Editing a minibinder against a Zymoseptoria serine hydrolase domain-containing protein

The binder covers a surface at the C-terminal end of a serine hydrolase domain-containing protein from Zymoseptoria. There, a helix bearing valine and methionine side chains lies beside loops that offer exposed backbone and a mix of polar and nonpolar groups.

Target sequence: MKLLCLHGVGGNAQMFEAQTNQITSVLKSYGHEFDFYDGAMDCEPPDDRIKQIYPPPYLAFYKSPIPEDVADAVDLIESIIEDEGPFDGILGFSQGCCVATSLMFERQKANTKPPFRFGVFIGASLPFNADDLSGKEVWEDIAASGKDPRSEFAGELELLQSGKEFILNNPDTVNEPVWLRRYHSLTTPAVKLQIPILHVMGSADPYVRQARTLASMHENAYDRLVIEHAGAHEVPRDAATNNKIAKHMLVMMGML

Starting binder sequence: MNMEDKLRALDKESLRRILEHLGRADLFDEDSSQDTMVADLLEVAEANESAVISAYVRVVADR

Predicted starting complex, target first:
Amino acid sequence: MKLLCLHGVGGNAQMFEAQTNQITSVLKSYGHEFDFYDGAMDCEPPDDRIKQIYPPPYLAFYKSPIPEDVADAVDLIESIIEDEGPFDGILGFSQGCCVATSLMFERQKANTKPPFRFGVFIGASLPFNADDLSGKEVWEDIAASGKDPRSEFAGELELLQSGKEFILNNPDTVNEPVWLRRYHSLTTPAVKLQIPILHVMGSADPYVRQARTLASMHENAYDRLVIEHAGAHEVPRDAATNNKIAKHMLVMMGML
Amino acid sequence: MNMEDKLRALDKESLRRILEHLGRADLFDEDSSQDTMVADLLEVAEANESAVISAYVRVVADR
């Protein structure tokens, strides 16, 4: 099987290949292939440690989750699939998971064939909608009904506010709350994850609650596969976690 | 089919655990055959393939 591989903010194709090598080396021994692609936008390295270890470029699929930039990122992935596909699966980290999921939900809304048969998401967060009207429409409908939207979204606001810093710099280049542009069960109840996805989460990741929320967006509550590790917002580095991921991937892919 | 072959390779206890993870303990009892439980899982997969694959992975990969 052939997997599309998408890095997170401040990464690149070569960096993500190195970070995932403990997993991908096992899967390659079974004849599977992994194609790593660069995001189209320059950004700052995520921290000084990455800058010291990995040479430039430091890339993103989008720098801010504005509708145009999300659409451009999705269009880039569509172009990669057109030129180098088909791909059987998606392997993503952080923003790479978000762009892949945005594509999956866009195809689902358009009633077109899913781009992937399965996925592996590492440190995922809730994806952004290139068409940002749905969350705004739900907010406005609640307000028009005489209810306080802040009360209806109280739990979601708390969850999403804890992750508002995950966006590259400052998302305040738009006049509306950034979280209204995320796909979410409350704002976009019609979208579901329709393929088996292995969700890899760090229990010390500041954004782990978004990863759990995304994993709950499968069609059935029993559809999610979760591997937790003790790490933060990172590709796990310990052999035990990487071996568990590789084993789950082999078992999942064997069913397809 | 890969799914059918993989399910047929499992013992009844593993098939029972898959059906339980799917919330479908209603489909079997102590008298159900392995063949019947495979057929039940394949029917569930017609409606939701992703769920059956995920439940299979939970049972098989955690061994």

Nothing here is measured: the structures are predictions, and every statement about binding is inferred from them.

The binder has 63 residues, so any higher residue number belongs to the target. At the start, binder helix 4 runs from target Ile195 and Pro196, past Leu225, to Lys247, His248 and Val251. Binder helix 1 covers target Gly254, Met255 and Leu256. Each round edits the template, meaning the best design so far, and is judged against it.

Round 1. Leu7Ala in helix 1 and Leu22Val in helix 2 are together expected to hurt binding. Leu7 only grazes target Met255, and alanine has no lasting contact, while position 22 stays at the fringe of Tyr222. These small differences do not explain the result, though shortening Leu7 may loosen the binder's own packing. The starting design remains the template.

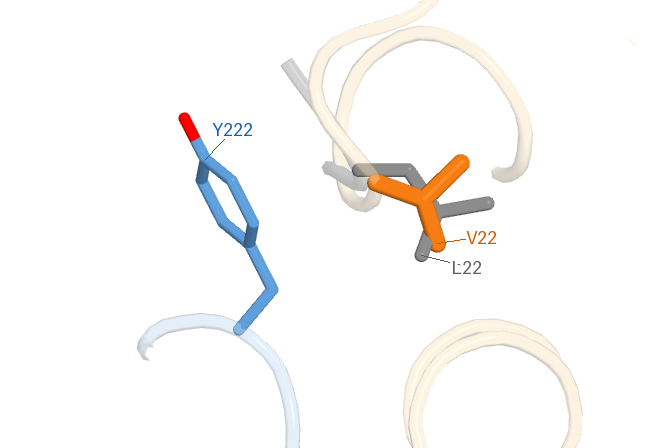
Leu22Val beside target Tyr222, with the old side chain in gray, the new one in orange and the target in blue. Each close-up shows one of several predicted models, with close polar atoms joined by dashes; the text follows the consensus of the predictions, so the two can differ.

Round 2. With Tyr56Met and Val60Met, both in helix 4, predicted affinity is far lower. In the template, Tyr56 lies against target Val251 and Met255, and Val60 also covers Val251. The edited binder cannot be placed reliably, so its contacts are unknown. Flexible methionines may be poor substitutes for a ring and a compact branch, even though they are hydrophobic.

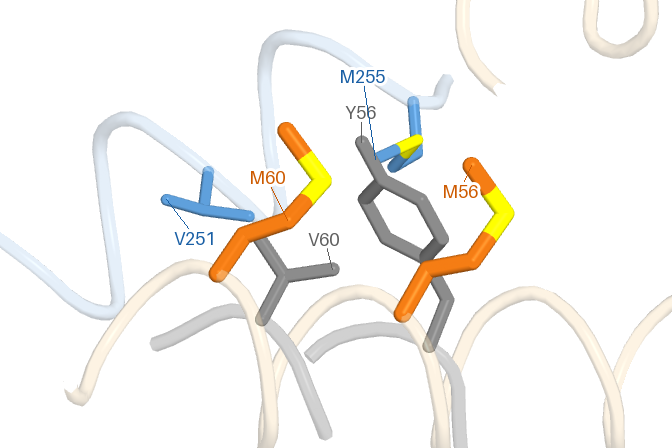
Val60Met and Tyr56Met with target Val251 and Met255.

Round 3. Leu22Lys in helix 2 and Ala61Ser in helix 4 give a large predicted loss. Lys22 forms a salt bridge to target Asp223, but exposed ion pairs often contribute little. Ser61 keeps the backbone hydrogen bond to Lys247 and the contact with His248, yet loses Val251. Position 61 may prefer a nonpolar group, although the edits are not tested apart.

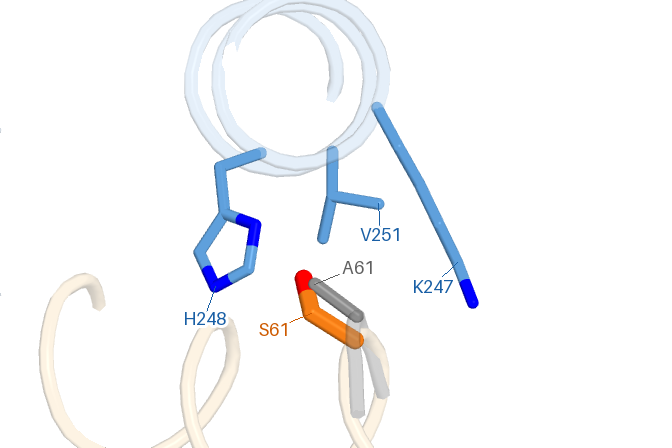
Ala61Ser with target Lys247, His248 and Val251.

Round 4. Met3Tyr in helix 1 comes with Val60Glu in helix 4, and the predicted effect is strongly negative. Tyr3 still meets target Met255, and Glu60 still meets Val251, where a carboxylate probably sheds water without finding a polar partner. Elsewhere, binder Ala51 and Ser54 pick up Tyr222, while Ser50 loses its packing against Ile195 and Ile53 leaves Pro196 and Leu256.

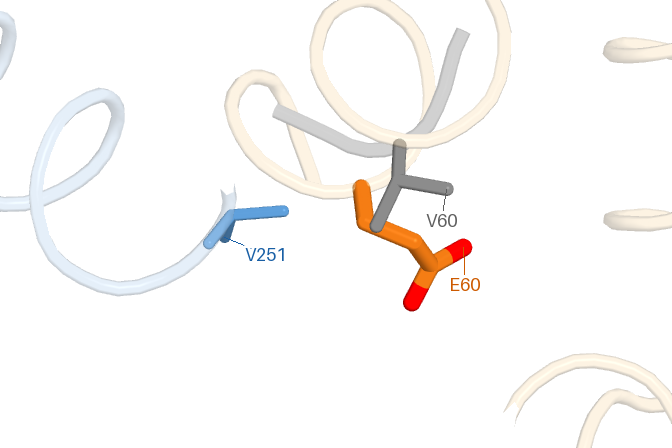
Val60Glu with target Val251.

Round 5. The design with Ile53Met and Arg58Gln in helix 4 is predicted to bind much more weakly. Ile53 spans target Pro196, Met255 and Leu256, whereas methionine holds only Met255. Gln58 rests on Leu225 and removes a positive charge near Arg224, but gives up the hydrogen bond to that residue's backbone. The binder slides toward Asn220 and Tyr222, suggesting that one or both original side chains help to position it.

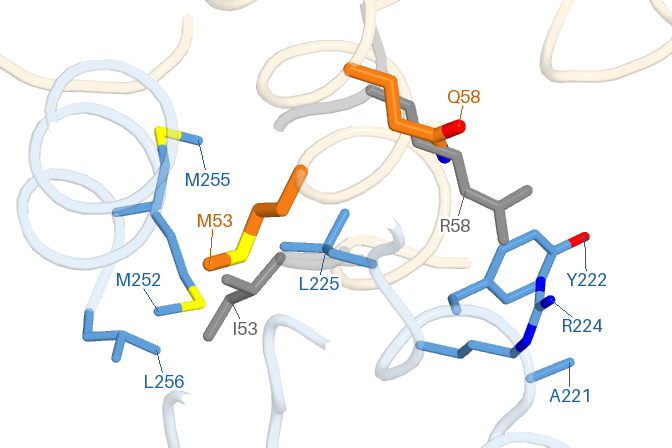
Ile53Met and Arg58Gln with target Tyr222, Arg224, Leu225, Met255 and Leu256.

Round 6. Ser50Gln and Tyr56Val, again in helix 4, are expected to hurt considerably. Gln50 trades serine's hydrogen bond to the target Ile195 backbone for one to the Gln194 backbone, and touches Ile195, Pro196 and Asp223. Val56 keeps Met255 but no longer reaches Val251, and binder Ile53 loses Pro196. New hydrogen bonds from binder Lys6 and Leu22 apparently cannot offset the lost nonpolar packing.

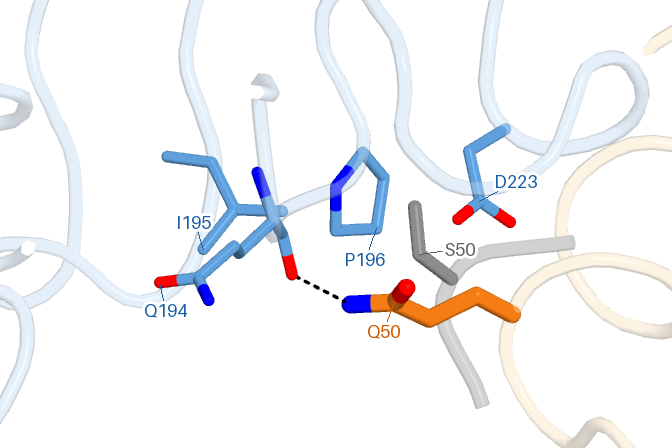
Ser50Gln with target Gln194, Ile195, Pro196 and Asp223.

Round 7. His21Trp in helix 2 and Arg58Tyr in helix 4 lower predicted affinity. His21 brushes target Tyr222, while tryptophan finds no stable partner. Tyr58 exchanges the bond to Arg224 for packing on Leu225 and a hydrogen bond to the Val226 backbone. The binder again moves toward Asn220 and Tyr222, and the contacts it gives up at Ile195, Pro196 and Leu256 may be worth more than those it gains.

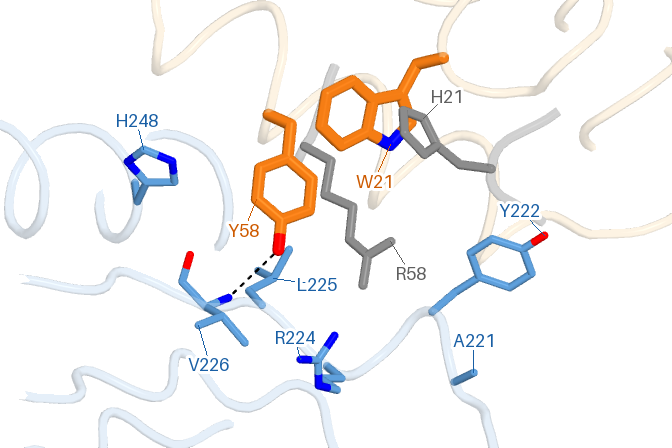
Arg58Tyr and His21Trp with target Tyr222, Arg224, Leu225 and Val226.

Round 8. For Ser54Tyr and Val57Ile, in the middle of helix 4, the predicted loss is large. Tyr54 lies on target Tyr222 and Leu225 without serine's hydrogen bond to the Asp223 backbone. Ile57 retains Leu225, Val251 and Met252 but loses His248. The binder shifts, parting Met3 from Met255 and Ser50 from Ile195, perhaps because extra bulk at the centre keeps the helix from settling.

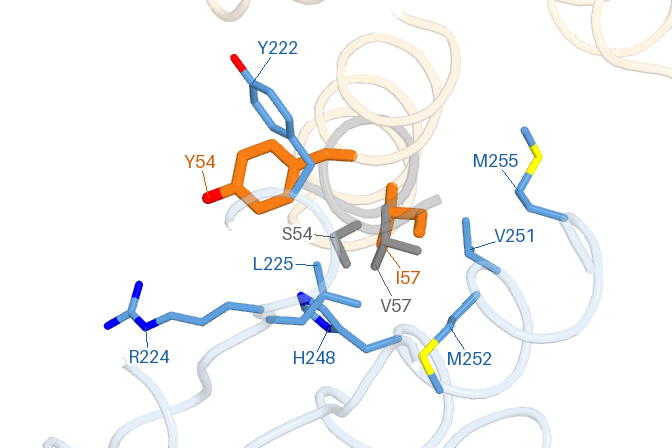
Val57Ile and Ser54Tyr with target Tyr222, Leu225, His248, Val251 and Met252.

Round 9. Asn48Ser, in the loop before helix 4, and Ile53Val, within that helix, leave predicted affinity much lower. Position 48 stays marginal, now skimming only target Asn220. Val53 keeps Met255 and Leu256 but swaps Pro196 for Met252, and binder Ser50 moves its packing from Ile195 to Pro196. Isoleucine's particular shape may be what bridges the target's loop and terminal helix.

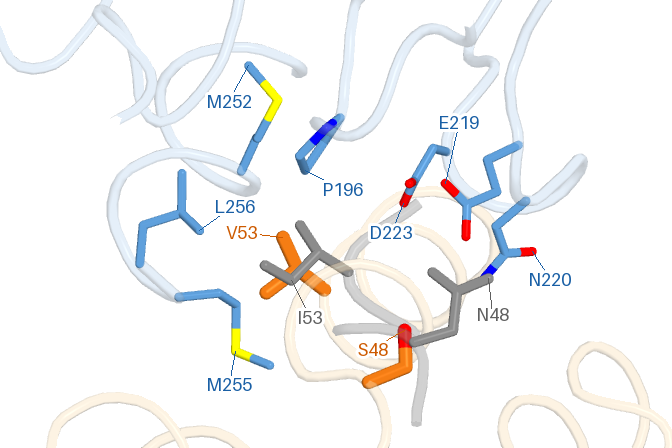
Ile53Val and Asn48Ser with target Pro196, Asn220, Met252, Met255 and Leu256.

Round 10. His21Val in helix 2 joins Val57Thr and Arg58Gln in helix 4, with a strongly negative predicted effect. Position 21 remains at the edge of target Tyr222, and Thr57 keeps all of valine's partners. Gln58 loses the bond to the Arg224 backbone and scarcely reaches Leu225, while binder Ser50 stops packing against Ile195. Those lost contacts are plausible causes, but no single edit can be blamed.

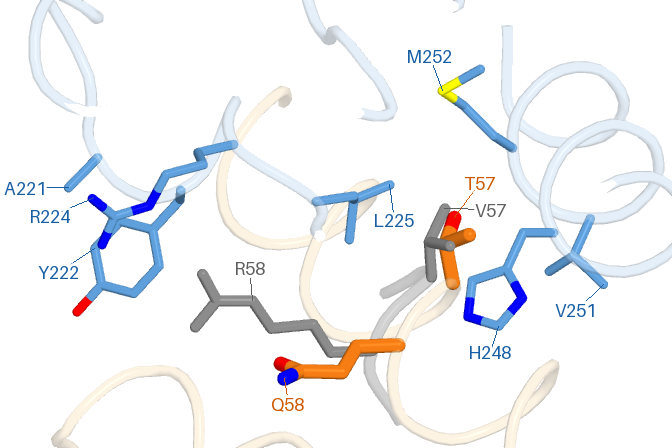
Val57Thr and Arg58Gln with target Arg224, Leu225, His248, Val251 and Met252.

Round 11. With Asn48Thr in the loop and Val60Gly in helix 4, the design is predicted to bind far more weakly. No dependable bound arrangement emerges, so contacts cannot be compared. Glycine removes the side chain that covers target Val251 and also tends to destabilize helices, either of which could contribute. The template is still the starting design.

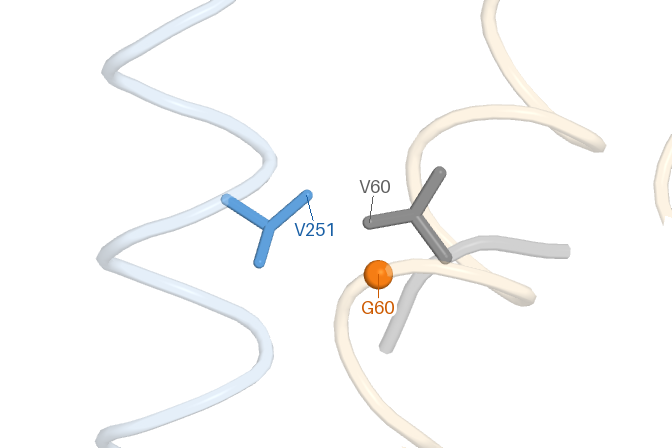
Val60Gly with target Val251.

Round 12. Asn2Pro in helix 1 and Ser50Ala in helix 4 are expected to help. Each gives up a hydrogen bond to the target backbone, yet Pro2 stays against Leu256 and Ala50 covers Pro196 as well as Ile195. A methyl group plausibly suits this nonpolar spot, and proline is usually well tolerated at the start of a helix. Both edits enter the template.

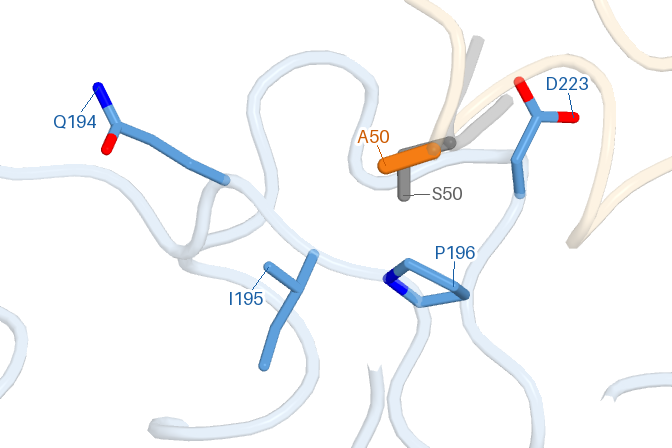
Ser50Ala with target Gln194, Ile195, Pro196 and Asp223.

Round 13. Ala50Asp and Arg58Gln in helix 4 bring a large predicted loss. Asp50 keeps target Ile195 and Pro196, but holding a charge against them is probably costly. Arg58 has only glancing contacts in this template, whereas Gln58 settles on Leu225. Binder Ile53 also loses the contact with Met252 that it makes in the template. Neither edit is kept.

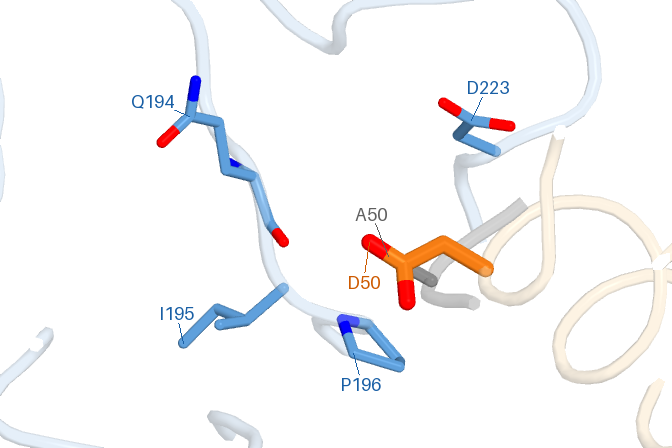
Ala50Asp with target Gln194, Ile195, Pro196 and Asp223.

Round 14. After His21Asn in helix 2, with Ile53Tyr and Tyr56Phe in helix 4, predicted affinity is much lower. Asn21 loses a faint contact with target Tyr222, and Phe56 keeps Val251 and Met255. Tyr53 retains isoleucine's partners and adds a hydrogen bond to the Met252 backbone. The binder nevertheless shifts, perhaps to fit the larger ring, separating Pro2 from Leu256, Lys6 from Gly254 and Ala50 from Ile195.

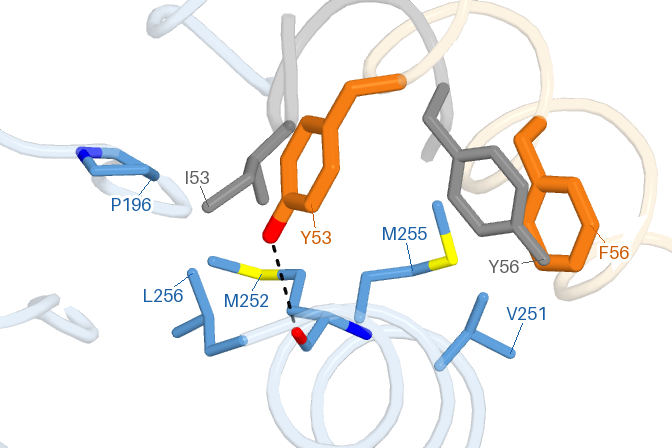
Ile53Tyr and Tyr56Phe with target Pro196, Val251, Met252, Met255 and Leu256.

Round 15. The design with Val57Thr and Ala61Met in helix 4 is predicted to bind more tightly. Threonine, close to valine in shape, keeps target Leu225, His248, Val251 and Met252. Met61 extends alanine's packing on His248 and Val251 to Lys247. Binder Leu7 gains Met255, while Asp62 loses its hydrogen bond to His248. Methionine's longer nonpolar reach is a plausible explanation, though it is not isolated. Both edits are carried forward.

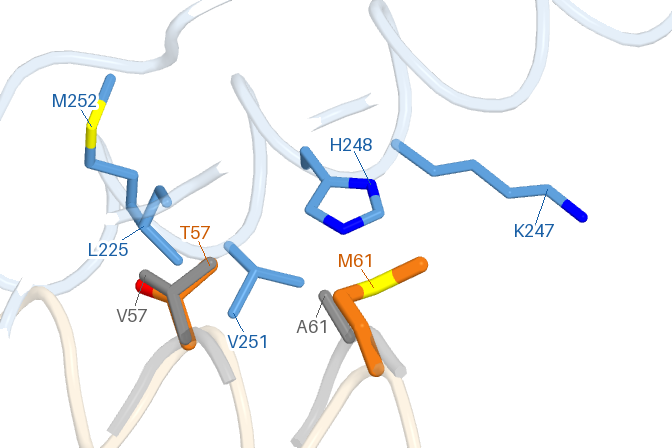
Val57Thr and Ala61Met with target Leu225, Lys247, His248, Val251 and Met252.

Round 16. Lys12Pro, His21Ala and Leu22Ala, all in helix 2, leave predicted affinity essentially unchanged. Position 12 has no consistent target contact either way, and Ala22 only just reaches Tyr222. Ala21 loses the hydrogen bond that His21 now makes to the Tyr222 backbone. Binder Arg58 gains bonds to the backbones of Tyr222 and Arg224, which may compensate. The template stands.

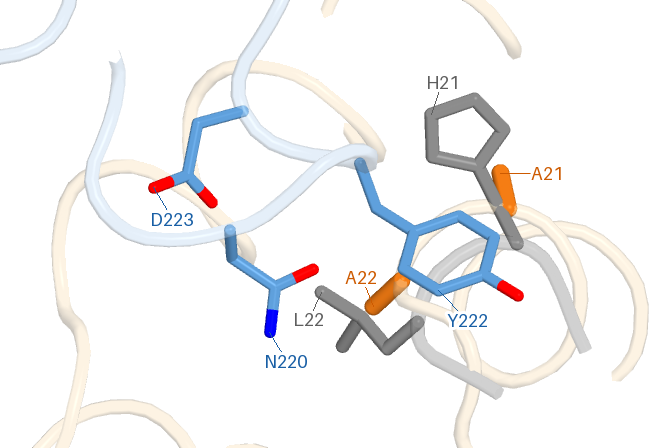
His21Ala and Leu22Ala with target Asn220, Tyr222 and Asp223.

Round 17. Leu22Ala in helix 2, Asn48Ser in the loop and Ser54Thr in helix 4 yield a predicted gain. Ala22 grazes target Tyr222, and Ser48 turns a faint contact with Asn220 into a hydrogen bond. Thr54 gives up serine's bond to Asp223 and packs against Tyr222, Arg224 and Leu225. Binder His21 now bonds to Asp223 and Arg58 to the Arg224 backbone, although Lys6 loses Gly254 and Leu7 loses Met255. The combination seems to fit this target loop better, and all three edits join the template.

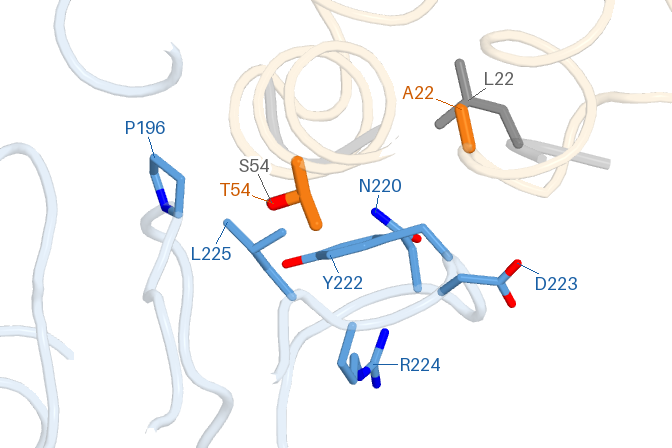
Ser54Thr and Leu22Ala with target Asn220, Tyr222, Asp223, Arg224 and Leu225.

Round 18. For His21Tyr in helix 2 and Thr54Tyr in helix 4, the predicted effect is negative. Tyr21 loses histidine's hydrogen bonds to target Asp223. Tyr54 reaches widely, touching Pro196 and Met252 among others and bonding to His218 and the Ile197 backbone. Meanwhile, binder Ala50 loses Ile195, Ala51 loses Tyr222 and Thr57 loses His248. As in round 8, the ring may win contacts at its neighbours' expense. The edits are dropped.

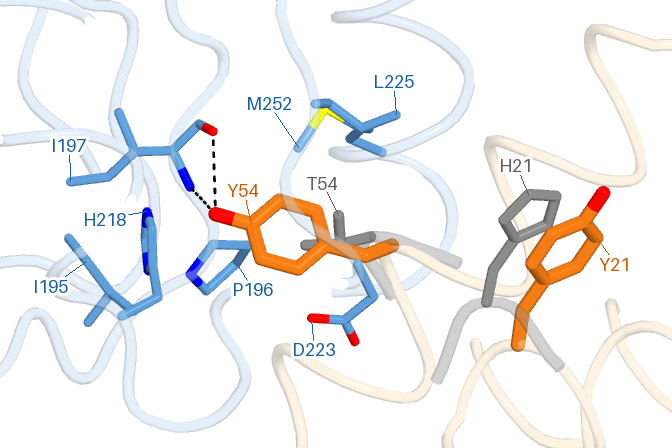
Thr54Tyr and His21Tyr with target Pro196, Ile197, His218, Asp223, Leu225 and Met252.

The best design is the template from round 17, which is predicted to bind far more tightly than the start and has a confidently modelled interface. It carries Asn2Pro, Leu22Ala, Asn48Ser, Ser50Ala, Ser54Thr, Val57Thr and Ala61Met.

Final binder sequence: MPMEDKLRALDKESLRRILEHAGRADLFDEDSSQDTMVADLLEVAEASEAAVITAYTRVVMDR

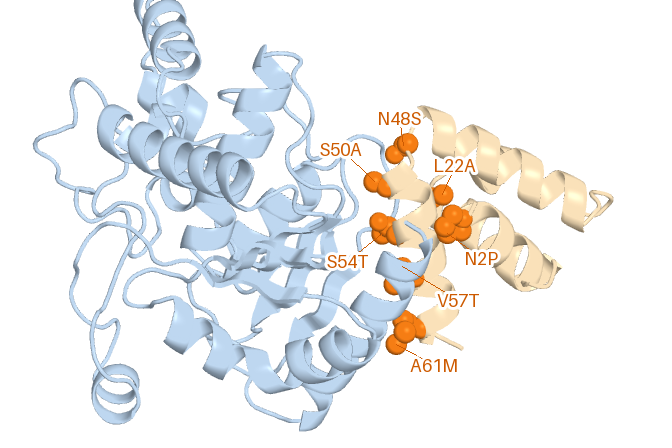
The whole final complex, with the target in pale blue, the binder in pale orange and the side chains that differ from the start as orange spheres.

The predictions favor a closely seated helix 4, with the caution that every preference is drawn from edits made in groups. Small residues suit the start and centre of its binding face: Ala50 against target Ile195 and Pro196, Thr54 against Tyr222, Arg224 and Leu225, and threonine or valine at 57 between Leu225 and the terminal helix. Largely nonpolar side chains complete the face. Ile53 links Pro196 to Met252, Met255 and Leu256, Tyr56 and Val60 cover Val251, and Met61 reaches Lys247 and His248.

At the rim, the favored design covers the target's C-terminus with Pro2, Met3 and Lys6, and uses His21, Ser48 and Arg58 to hydrogen-bond to target Asp223, Asn220 and Arg224, respectively. The predictions argue against acidic residues at binder positions 50 and 60, tyrosine at 54, and the replacements tried for Ile53, Tyr56, Arg58 and Val60. They also disfavor new contacts that come at the cost of packing against target Ile195, since every design that loses it has lower predicted affinity than its template.